The site on this minor tail protein offered little for a binder to grip with charges. It was mostly a helical face of small alanines and bulkier isoleucines, with a histidine and an asparagine among them, an arginine and a tyrosine on nearby strands, and the N-terminus at one edge.

Target sequence: MGATSAHQIAICNAIAAAGNTIKPCSGDPGTGTNAANVIASTPASFNTTWPTATDGSGGDAGYAVSQGSAGTLQIPASAVVSHYAIFNGSTYLRGHALDTPITVGGSPVNIDITPKTRYKGGQ

Starting nanobody: QWQLVESGGGLVQAGGSLRLSCTASGFTFRLYIIGWYRQTAGNEREWVAFIGPTGKTDYADSVKGRFTISRDNAKNTVYLQMNSLKPEDTAVYYCAALVLRGGEWSFYWGQGTPVTVSS

This is the structural model for those sequences.
């Protein structure tokens, strides 16, 4: 089933609106009821703001995209951040890989995560 | 086994109202984005409305101000309240759940419930 830009935008907005709480992960948080690999960060999470989706470009060509506001999490020493998980409150929804994993050395560091939601119909 | 079952369709006079229901079984309804679509013979399904897990809603321009989507998570049910109905609203109405599988979004569809609006 093919989809127009306007329809893809409407669906992407509905997906993004499902939840905006972001937590860092040391691996794929999986497809189960609970997110795997969640890192105990400080703060434990942040809430992103999802703007109205627009047509994507570059690697997102053909998708509707909402790029959420960045948030900062302090990651403990010796952790690897490779993914993030998206929640509605305490309810796990889905995960997403970072473009490049971050390896934390001997001291805790602050990292920024800029979450993204996208949708393409008719695949 | 997953099921979506629509009900509440029927025959109504123009200007009248109907309330459609979509009840899910076999999965946790509250975690999913649920939509209503409608279809007339020989055409593709037309998006009508969506509701997300937080209760956020969106509507097609052709139904804004006349239709209201809502959810009752305790009953695993989504409703479409259709007011000020027009003959152009005549269609089979489908409930759909938006599911993510293998990194790709797709719809899981109900069976449909026919609505006829007479002039």
């Amino acid at each position: 089933m093919g989809a127009t830009s306007a329809h893809q935008i409407a669906i992407c907005n509905a997906i993004a609106a499902a939840g905006n709480t972001i937590k860092p992960c040391s691996g794929d948080p999986g497809t189960g009821t609970n997110a795997a690999n969640v890192i105990a960060s400080t703060p434990a999470s942040f809430n992103t703001t999802w703007p109205t989706a627009t047509d994507g470009s570059g690697g997102d060509a053909g998708y509707a995209v909402s790029q959420g506001s960045a948030g900062t999490l302090q990651i403990p020493a010796s952790a690897v951040v490779s993914h993030y998980a998206i929640f509605n409150g305490s309810t796990y929804l889905r995960g997403h890989a970072l473009d490049t994993p971050i390896t934390v050395g001997g001291s805790p560091v602050n990292i920024d995560i800029t979450p993204k939601t996208r949708y393409k119909g008719g695949q | 086994q997953w099921q979506l079952v629509e009900s509440g369709g029927g025959l109504v006079q123009a200007g009248g109202s109907l309330r459609l229901s979509c009840t899910a079984s076999g999965f946790t309804f509250r975690l999913y984005i649920i939509g209503w679509y409608r279809q007339t013979a020989g055409n593709e399904r037309e998006w009508v409305a969506f509701i997300g897990p937080t209760g956020k809603t969106d509507y097609a321009d052709s139904v804004k101000g006349r239709f209201t989507i809502s959810r009752d998570n305790a009953k695993n049910t989504v409703y479409l309240q259709m007011n000020s109905l027009k003959p152009e609203d005549t269609a089979v109405y489908y409930c759909a759940a938006l599911v993510l599988r293998g990194g790709e979004w797709s719809f899981y569809w109900g069976q449909g419930t026919p609505v006829t609006v007479s002039s």

All structures and effects on binding here were computed from models, not measured. Numbering runs sequentially along each chain, not by an antibody scheme, and residues are the binder's unless marked as the target's.

## Step 1: Leu98

Serine went in place of Leu98, a CDR3 residue resting against target Ile15. The predicted effect was negative. No reliable binding pose emerged, though serine was plausibly too small and polar to cover the isoleucine.

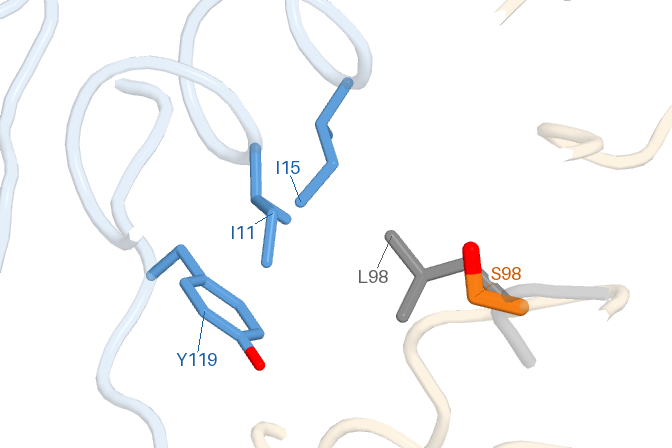
Serine (orange) in place of Leu98 (gray), overlaid on the earlier pose, with target Ile11, Ile15 and Tyr119 (blue). Throughout, dashed lines are the polar contacts of just the one model drawn; the discussion ignores those that don't recur across predictions.

## Step 2: Phe50, Pro53 and Gly102

Three changes came together: leucine in place of Phe50, alanine in place of Pro53 and aspartate in place of Gly102. In CDR2, Phe50 had touched target His7, Ile11 and Ala14, and Pro53 target Ala18. Gly102 in CDR3 had no lasting contact.

This design was expected to be a much stronger binder and became the running best, carrying all three changes forward. Leu50 sat on target Ala10 and Ile11, while Ala53 and Asp102 made no stable contact. Tyr37, Trp47 and Asp58 gained target Met1, Ala6 and Ala10, respectively, and Lys56 eased off target Ala17. The smaller leucine may have let the helix settle closer, but this step could not apportion credit.

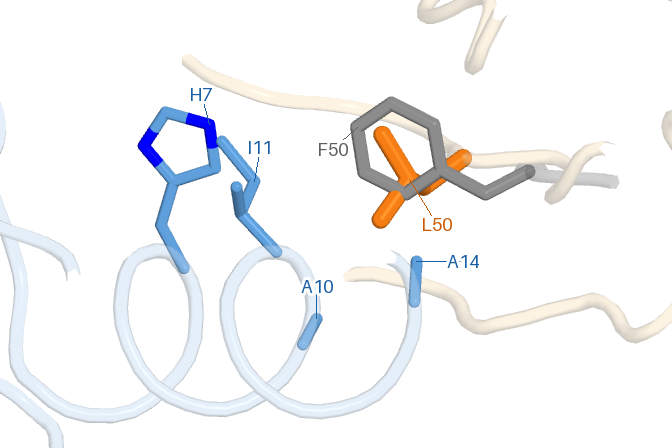
Leucine in place of Phe50, with target His7, Ala10, Ile11 and Ala14.

## Step 3: Leu98

Phenylalanine in place of Leu98, the neighbor of target Ile15, was predicted to diminish binding. The ring met target Ile11 and Tyr119 instead, while Phe107 lost target Ile11 and Glu44 lost target Met1. The added bulk probably disturbed existing packing.

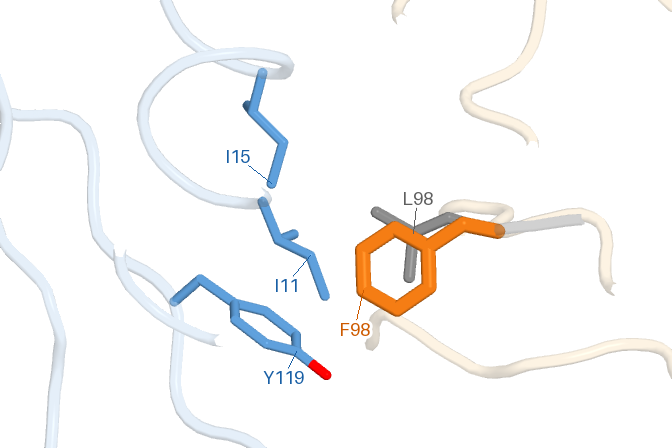
Phenylalanine in place of Leu98, with target Ile11, Ile15 and Tyr119.

## Step 4: Leu50

Next came methionine in place of Leu50, which covered target Ala10 and Ile11. The predicted effect was strongly negative. Methionine kept both and added target Ala14, and Lys56 reached target Asn13, but Tyr37, Arg45 and Phe107 all lost target Met1. The longer side chain may have tilted the binder away from the target's N-terminus.

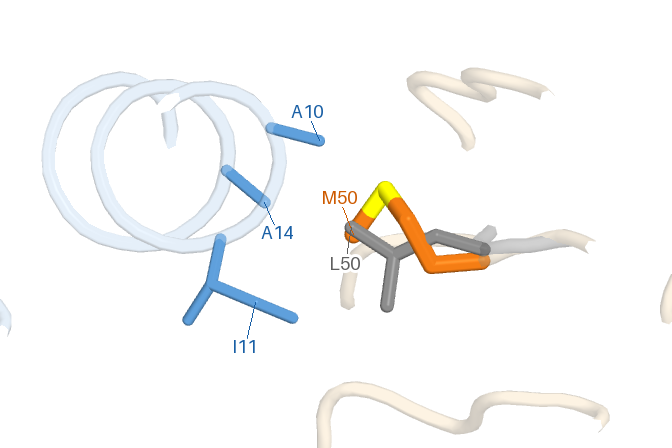
Methionine in place of Leu50, with target Ala10, Ile11 and Ala14.

## Step 5: Leu100

Glutamate went in place of Leu100, which lay against target Arg94 from CDR3. The change was expected to reduce affinity. Despite the opposite charges, glutamate formed no steady contact, and Arg45 and Phe107 lost target Met1 and Ile11, respectively. Leucine had probably been using the arginine's nonpolar stem.

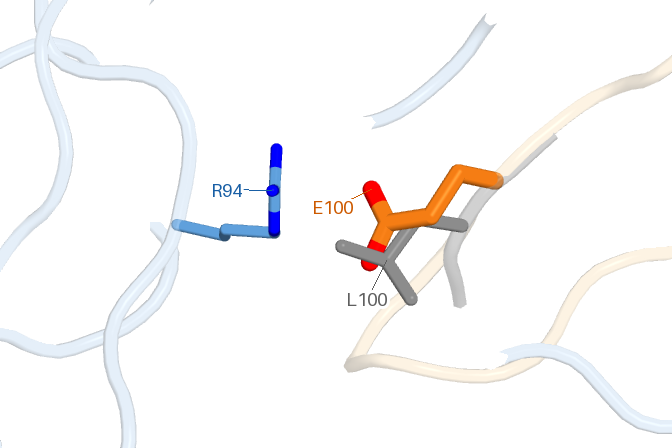
Glutamate in place of Leu100, with target Arg94.

## Step 6: Ile34, Leu50 and Ala53

This step put methionine in place of Ile34 in CDR1, phenylalanine in place of Leu50 and proline in place of Ala53. Only Leu50 had consistently touched the target, at Ala10 and Ile11. The variant was far inferior by the score and could not be placed with confidence. Undoing two changes from step 2 was a likely cause, though Met34 could have contributed.

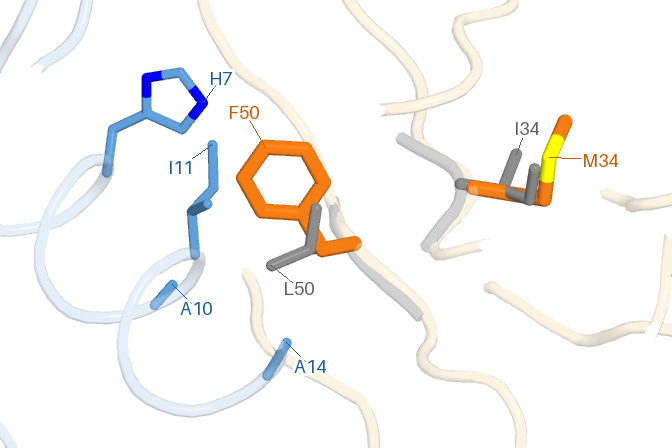
Phenylalanine in place of Leu50 and methionine in place of Ile34, overlaid on the earlier pose with target His7, Ala10, Ile11 and Ala14.

## Step 7: Ile33

Methionine in place of Ile33, the CDR1 residue covering target Ala14 and Ile15, was expected to give a weaker binder. Both contacts survived, but Leu98 moved from target Ile15 to target Ile11, which Phe107 lost. The stiffer, branched isoleucine may have kept its neighbors better aligned.

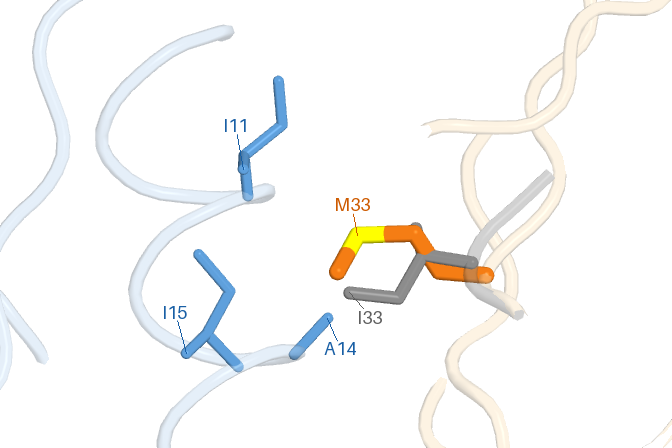
Methionine in place of Ile33, with target Ile11, Ala14 and Ile15.

## Step 8: Trp105

Serine went in place of Trp105, whose ring spanned target Ile15 and Tyr119 from CDR3. The predicted effect was negative. Serine touched and hydrogen-bonded to target Tyr119, and Thr54 gained target Ala18. However, positions 98 and 105 lost target Ile15, and Glu44 and Arg45 lost target Met1. The hydrogen bond apparently could not replace a broad nonpolar surface.

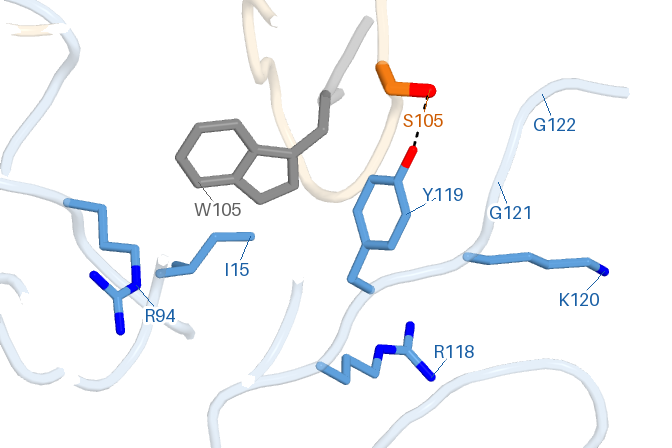
Serine in place of Trp105, with target Ile15, Arg94 and Tyr119.

## Step 9: Leu50, Gly52 and Asp58

CDR2 received asparagine in place of Leu50, leucine in place of Gly52 and serine in place of Asp58. Leu50 had contacted target Ala10 and Ile11, Gly52 had grazed target Ala14, and Asp58 had met target Ala10.

The combination was predicted to diminish binding greatly. Asn50 and Ser58 held no contact, and Leu52 only brushed target Ala14 and Ala17. The pose shifted: Arg30 hydrogen-bonded to the backbone of target Gly32 and Trp105 reached target Arg94, but Ile33 lost target Ile15, and Tyr37 lost target Met1 and its hydrogen bond to target His7. Polarity at 50 or crowding at 52 could have been responsible.

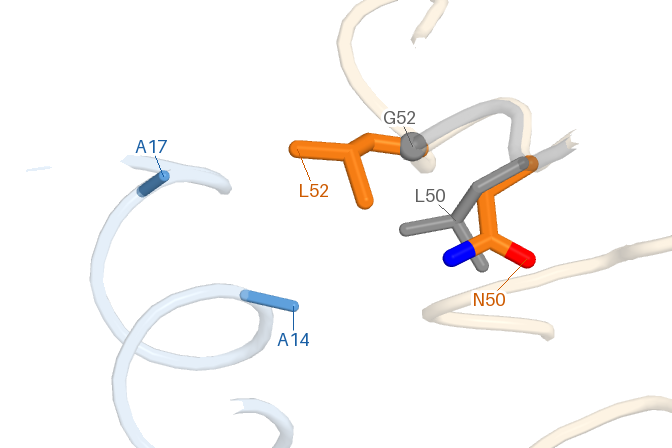
Asparagine in place of Leu50 and leucine in place of Gly52, with the old binder overlaid on the new pose beside target Ala14 and Ala17.

## Step 10: Asp58

Tryptophan went in place of Asp58, which touched only target Ala10. The change was expected to enhance affinity, and this design became the running best. Trp58 stretched across target Ala10, Asn13 and Ala14. Alanines leave a helix surface low and nonpolar, which probably suited a flat indole better than a carboxylate.

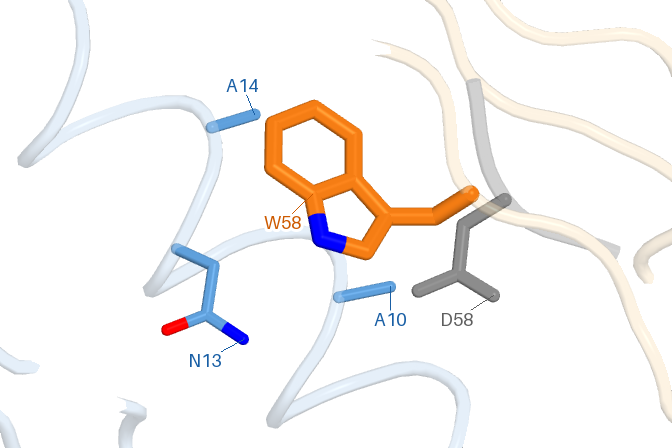
Tryptophan in place of Asp58, with target Ala10, Asn13 and Ala14.

## Step 11: Leu98

With Trp58 present, phenylalanine was tried again in place of Leu98, still against target Ile15. It was inferior by the score. The ring kept that contact and added target Ile11 and Tyr119, so the contacts alone did not explain the result.

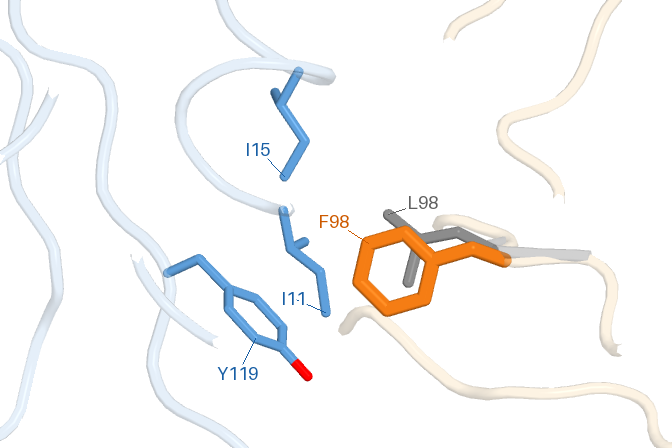
Phenylalanine in place of Leu98, with target Ile11, Ile15 and Tyr119.

## Step 12: Trp58

Threonine in place of Trp58, which lay over target Ala10, Asn13 and Ala14, was expected to reduce affinity. Only target Ala10 stayed in contact, suggesting that tryptophan's reach along the helix mattered.

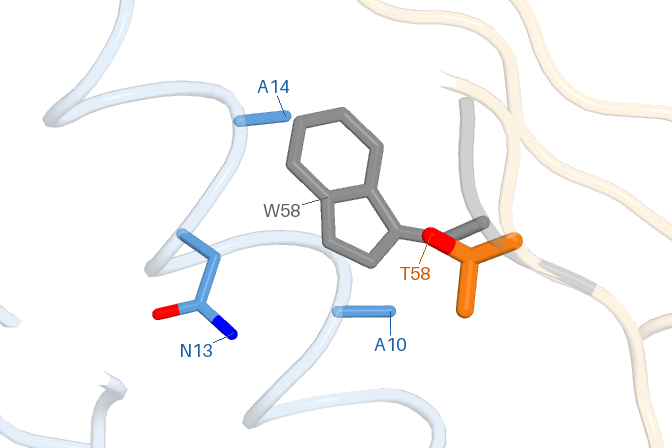
Threonine in place of Trp58, with target Ala10, Asn13 and Ala14.

## Step 13: Lys56, Leu100 and Phe107

This step combined tryptophan in place of Lys56, lysine in place of Leu100 and methionine in place of Phe107. Lys56 in CDR2 had skimmed target Ala17, Leu100 had met target Arg94, and Phe107 in CDR3 had covered target Met1, His7 and Ile11.

The predicted effect was negative. All three made only glancing contacts: Trp56 with target Ala17, Lys100 with target Arg94, and Met107 with target His7, Ile11 and Tyr119. Charge repulsion at 100 and the missing ring at 107 were both plausible causes.

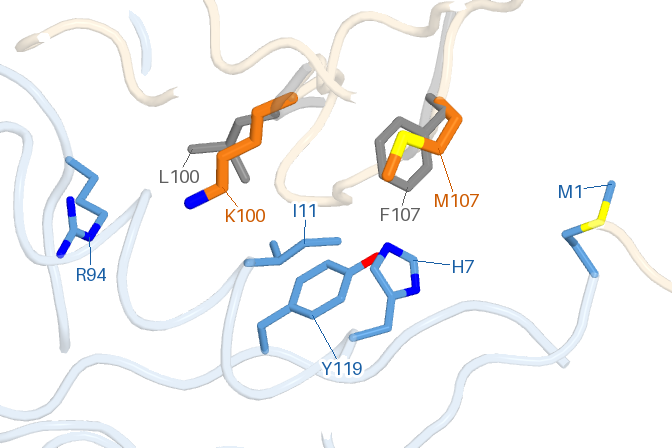
Methionine in place of Phe107 and lysine in place of Leu100, with target His7, Ile11, Arg94 and Tyr119.

## Step 14: Phe107

Valine went in place of Phe107, the ring against target Met1, His7 and Ile11. The variant was expected to be a far weaker binder. Its pose was uncertain, but valine was presumably too short to bridge those residues.

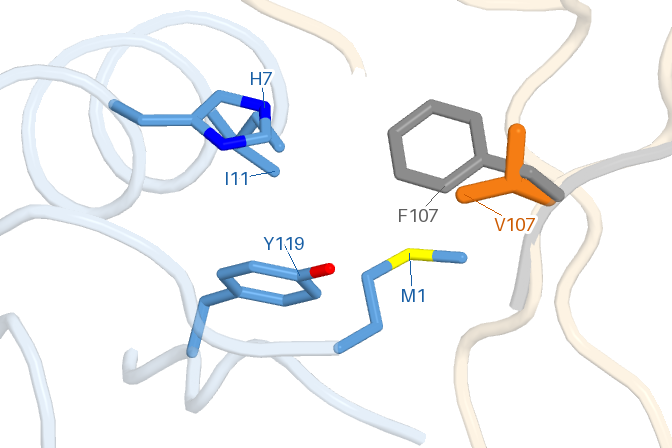
Valine in place of Phe107, with target Met1, His7 and Ile11.

## Step 15: Leu50, Trp58 and Phe107

The changes were aspartate in place of Leu50, glutamine in place of Trp58 and histidine in place of Phe107. Together, the old residues had covered target Met1, His7, Ala10, Ile11, Asn13 and Ala14. Predicted binding fell sharply, and no dependable pose was found. Burying three polar groups against this largely nonpolar face was probably too costly.

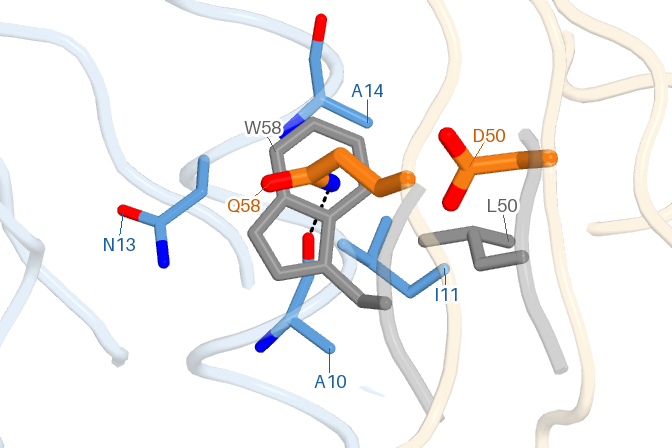
Glutamine in place of Trp58 and aspartate in place of Leu50, with target Ala10, Ile11, Asn13 and Ala14.

## Step 16: Ile33, Thr54 and Trp58

Alanine went in place of Ile33, tryptophan in place of Thr54 and valine in place of Trp58. Ile33 had rested on target Ala14 and Ile15, Thr54 in CDR2 had grazed target Ala17 and Ala18, and Trp58 had covered target Ala10, Asn13 and Ala14. The result was far inferior by the score, with no trustworthy pose. Shrinking two packing residues may have hurt, as may the bulk at 54.

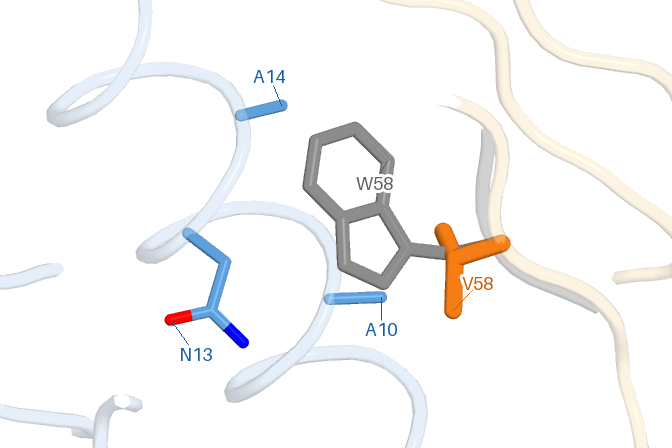
Valine in place of Trp58, overlaid on the earlier pose with target Ala10, Asn13 and Ala14.

## Step 17: Phe107

Tyrosine in place of Phe107 added a hydroxyl to the ring touching target Met1, His7 and Ile11. This was predicted to diminish binding. Tyrosine kept the first two and hydrogen-bonded to the histidine, but lost target Ile11, while Glu44 lost its hydrogen bond to the backbone of target Gly2. Satisfying the hydroxyl may have pulled the ring out of position.

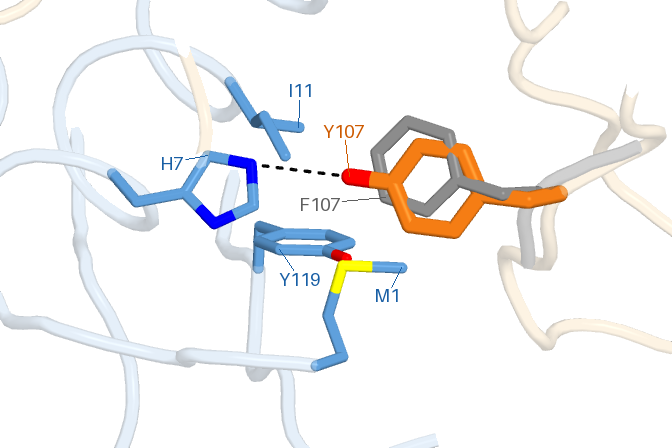
Tyrosine in place of Phe107, with target Met1, His7 and Ile11.

## Step 18: Leu50

Phenylalanine alone went in place of Leu50, which sat on target Ala10 and Ile11. The predicted effect was strongly negative. The ring added target Ala14 and Leu98 gained target Ile11, but Trp47 lost target Ala6, Trp58 lost target Ala10, and Glu44 lost its bond to target Gly2. The ring probably propped the surfaces apart, suggesting that leucine had contributed to the gain in step 2.

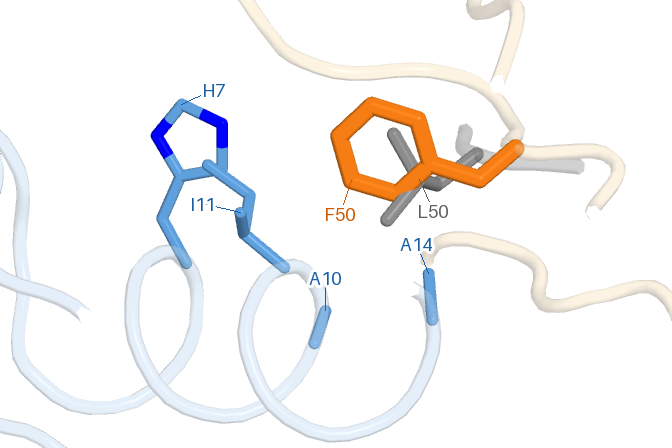
Phenylalanine in place of Leu50, with target His7, Ala10, Ile11 and Ala14.

## The resulting design

The overall best came from step 10: QWQLVESGGGLVQAGGSLRLSCTASGFTFRLYIIGWYRQTAGNEREWVALIGATGKTWYADSVKGRFTISRDNAKNTVYLQMNSLKPEDTAVYYCAALVLRDGEWSFYWGQGTPVTVSS

It differed from the start by Leu50, Ala53, Trp58 and Asp102 and was expected to be a much stronger binder, although its interface was modelled with only moderate confidence.

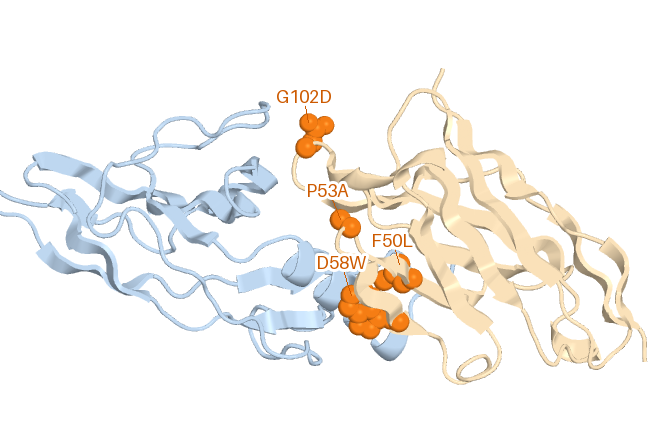
The final complex, with the target pale blue, the binder pale orange and the side chains that differ from the start as orange spheres.

The predictions favored closely fitted nonpolar side chains along the target helix: leucine at 50 and 98, isoleucine at 33, a broad tryptophan at 58 and phenylalanine at 107. Toward the strands, they favored Trp105 over target Ile15 and Tyr119, and Leu100 against target Arg94. Framework residues Tyr37, Glu44, Trp47 and Trp109 held the target's N-terminal end, but were never varied.

Positions 50 and 107 showed the largest predicted losses from single changes. The predictions argued against extra bulk at 50 or 98, small residues at 58, 98, 105 or 107, and trading nonpolar packing for a hydrogen bond or a possible salt bridge. Several residues gained contacts while their neighbors lost them, so the fit of the whole interface appeared to matter more than the reach of any one side chain.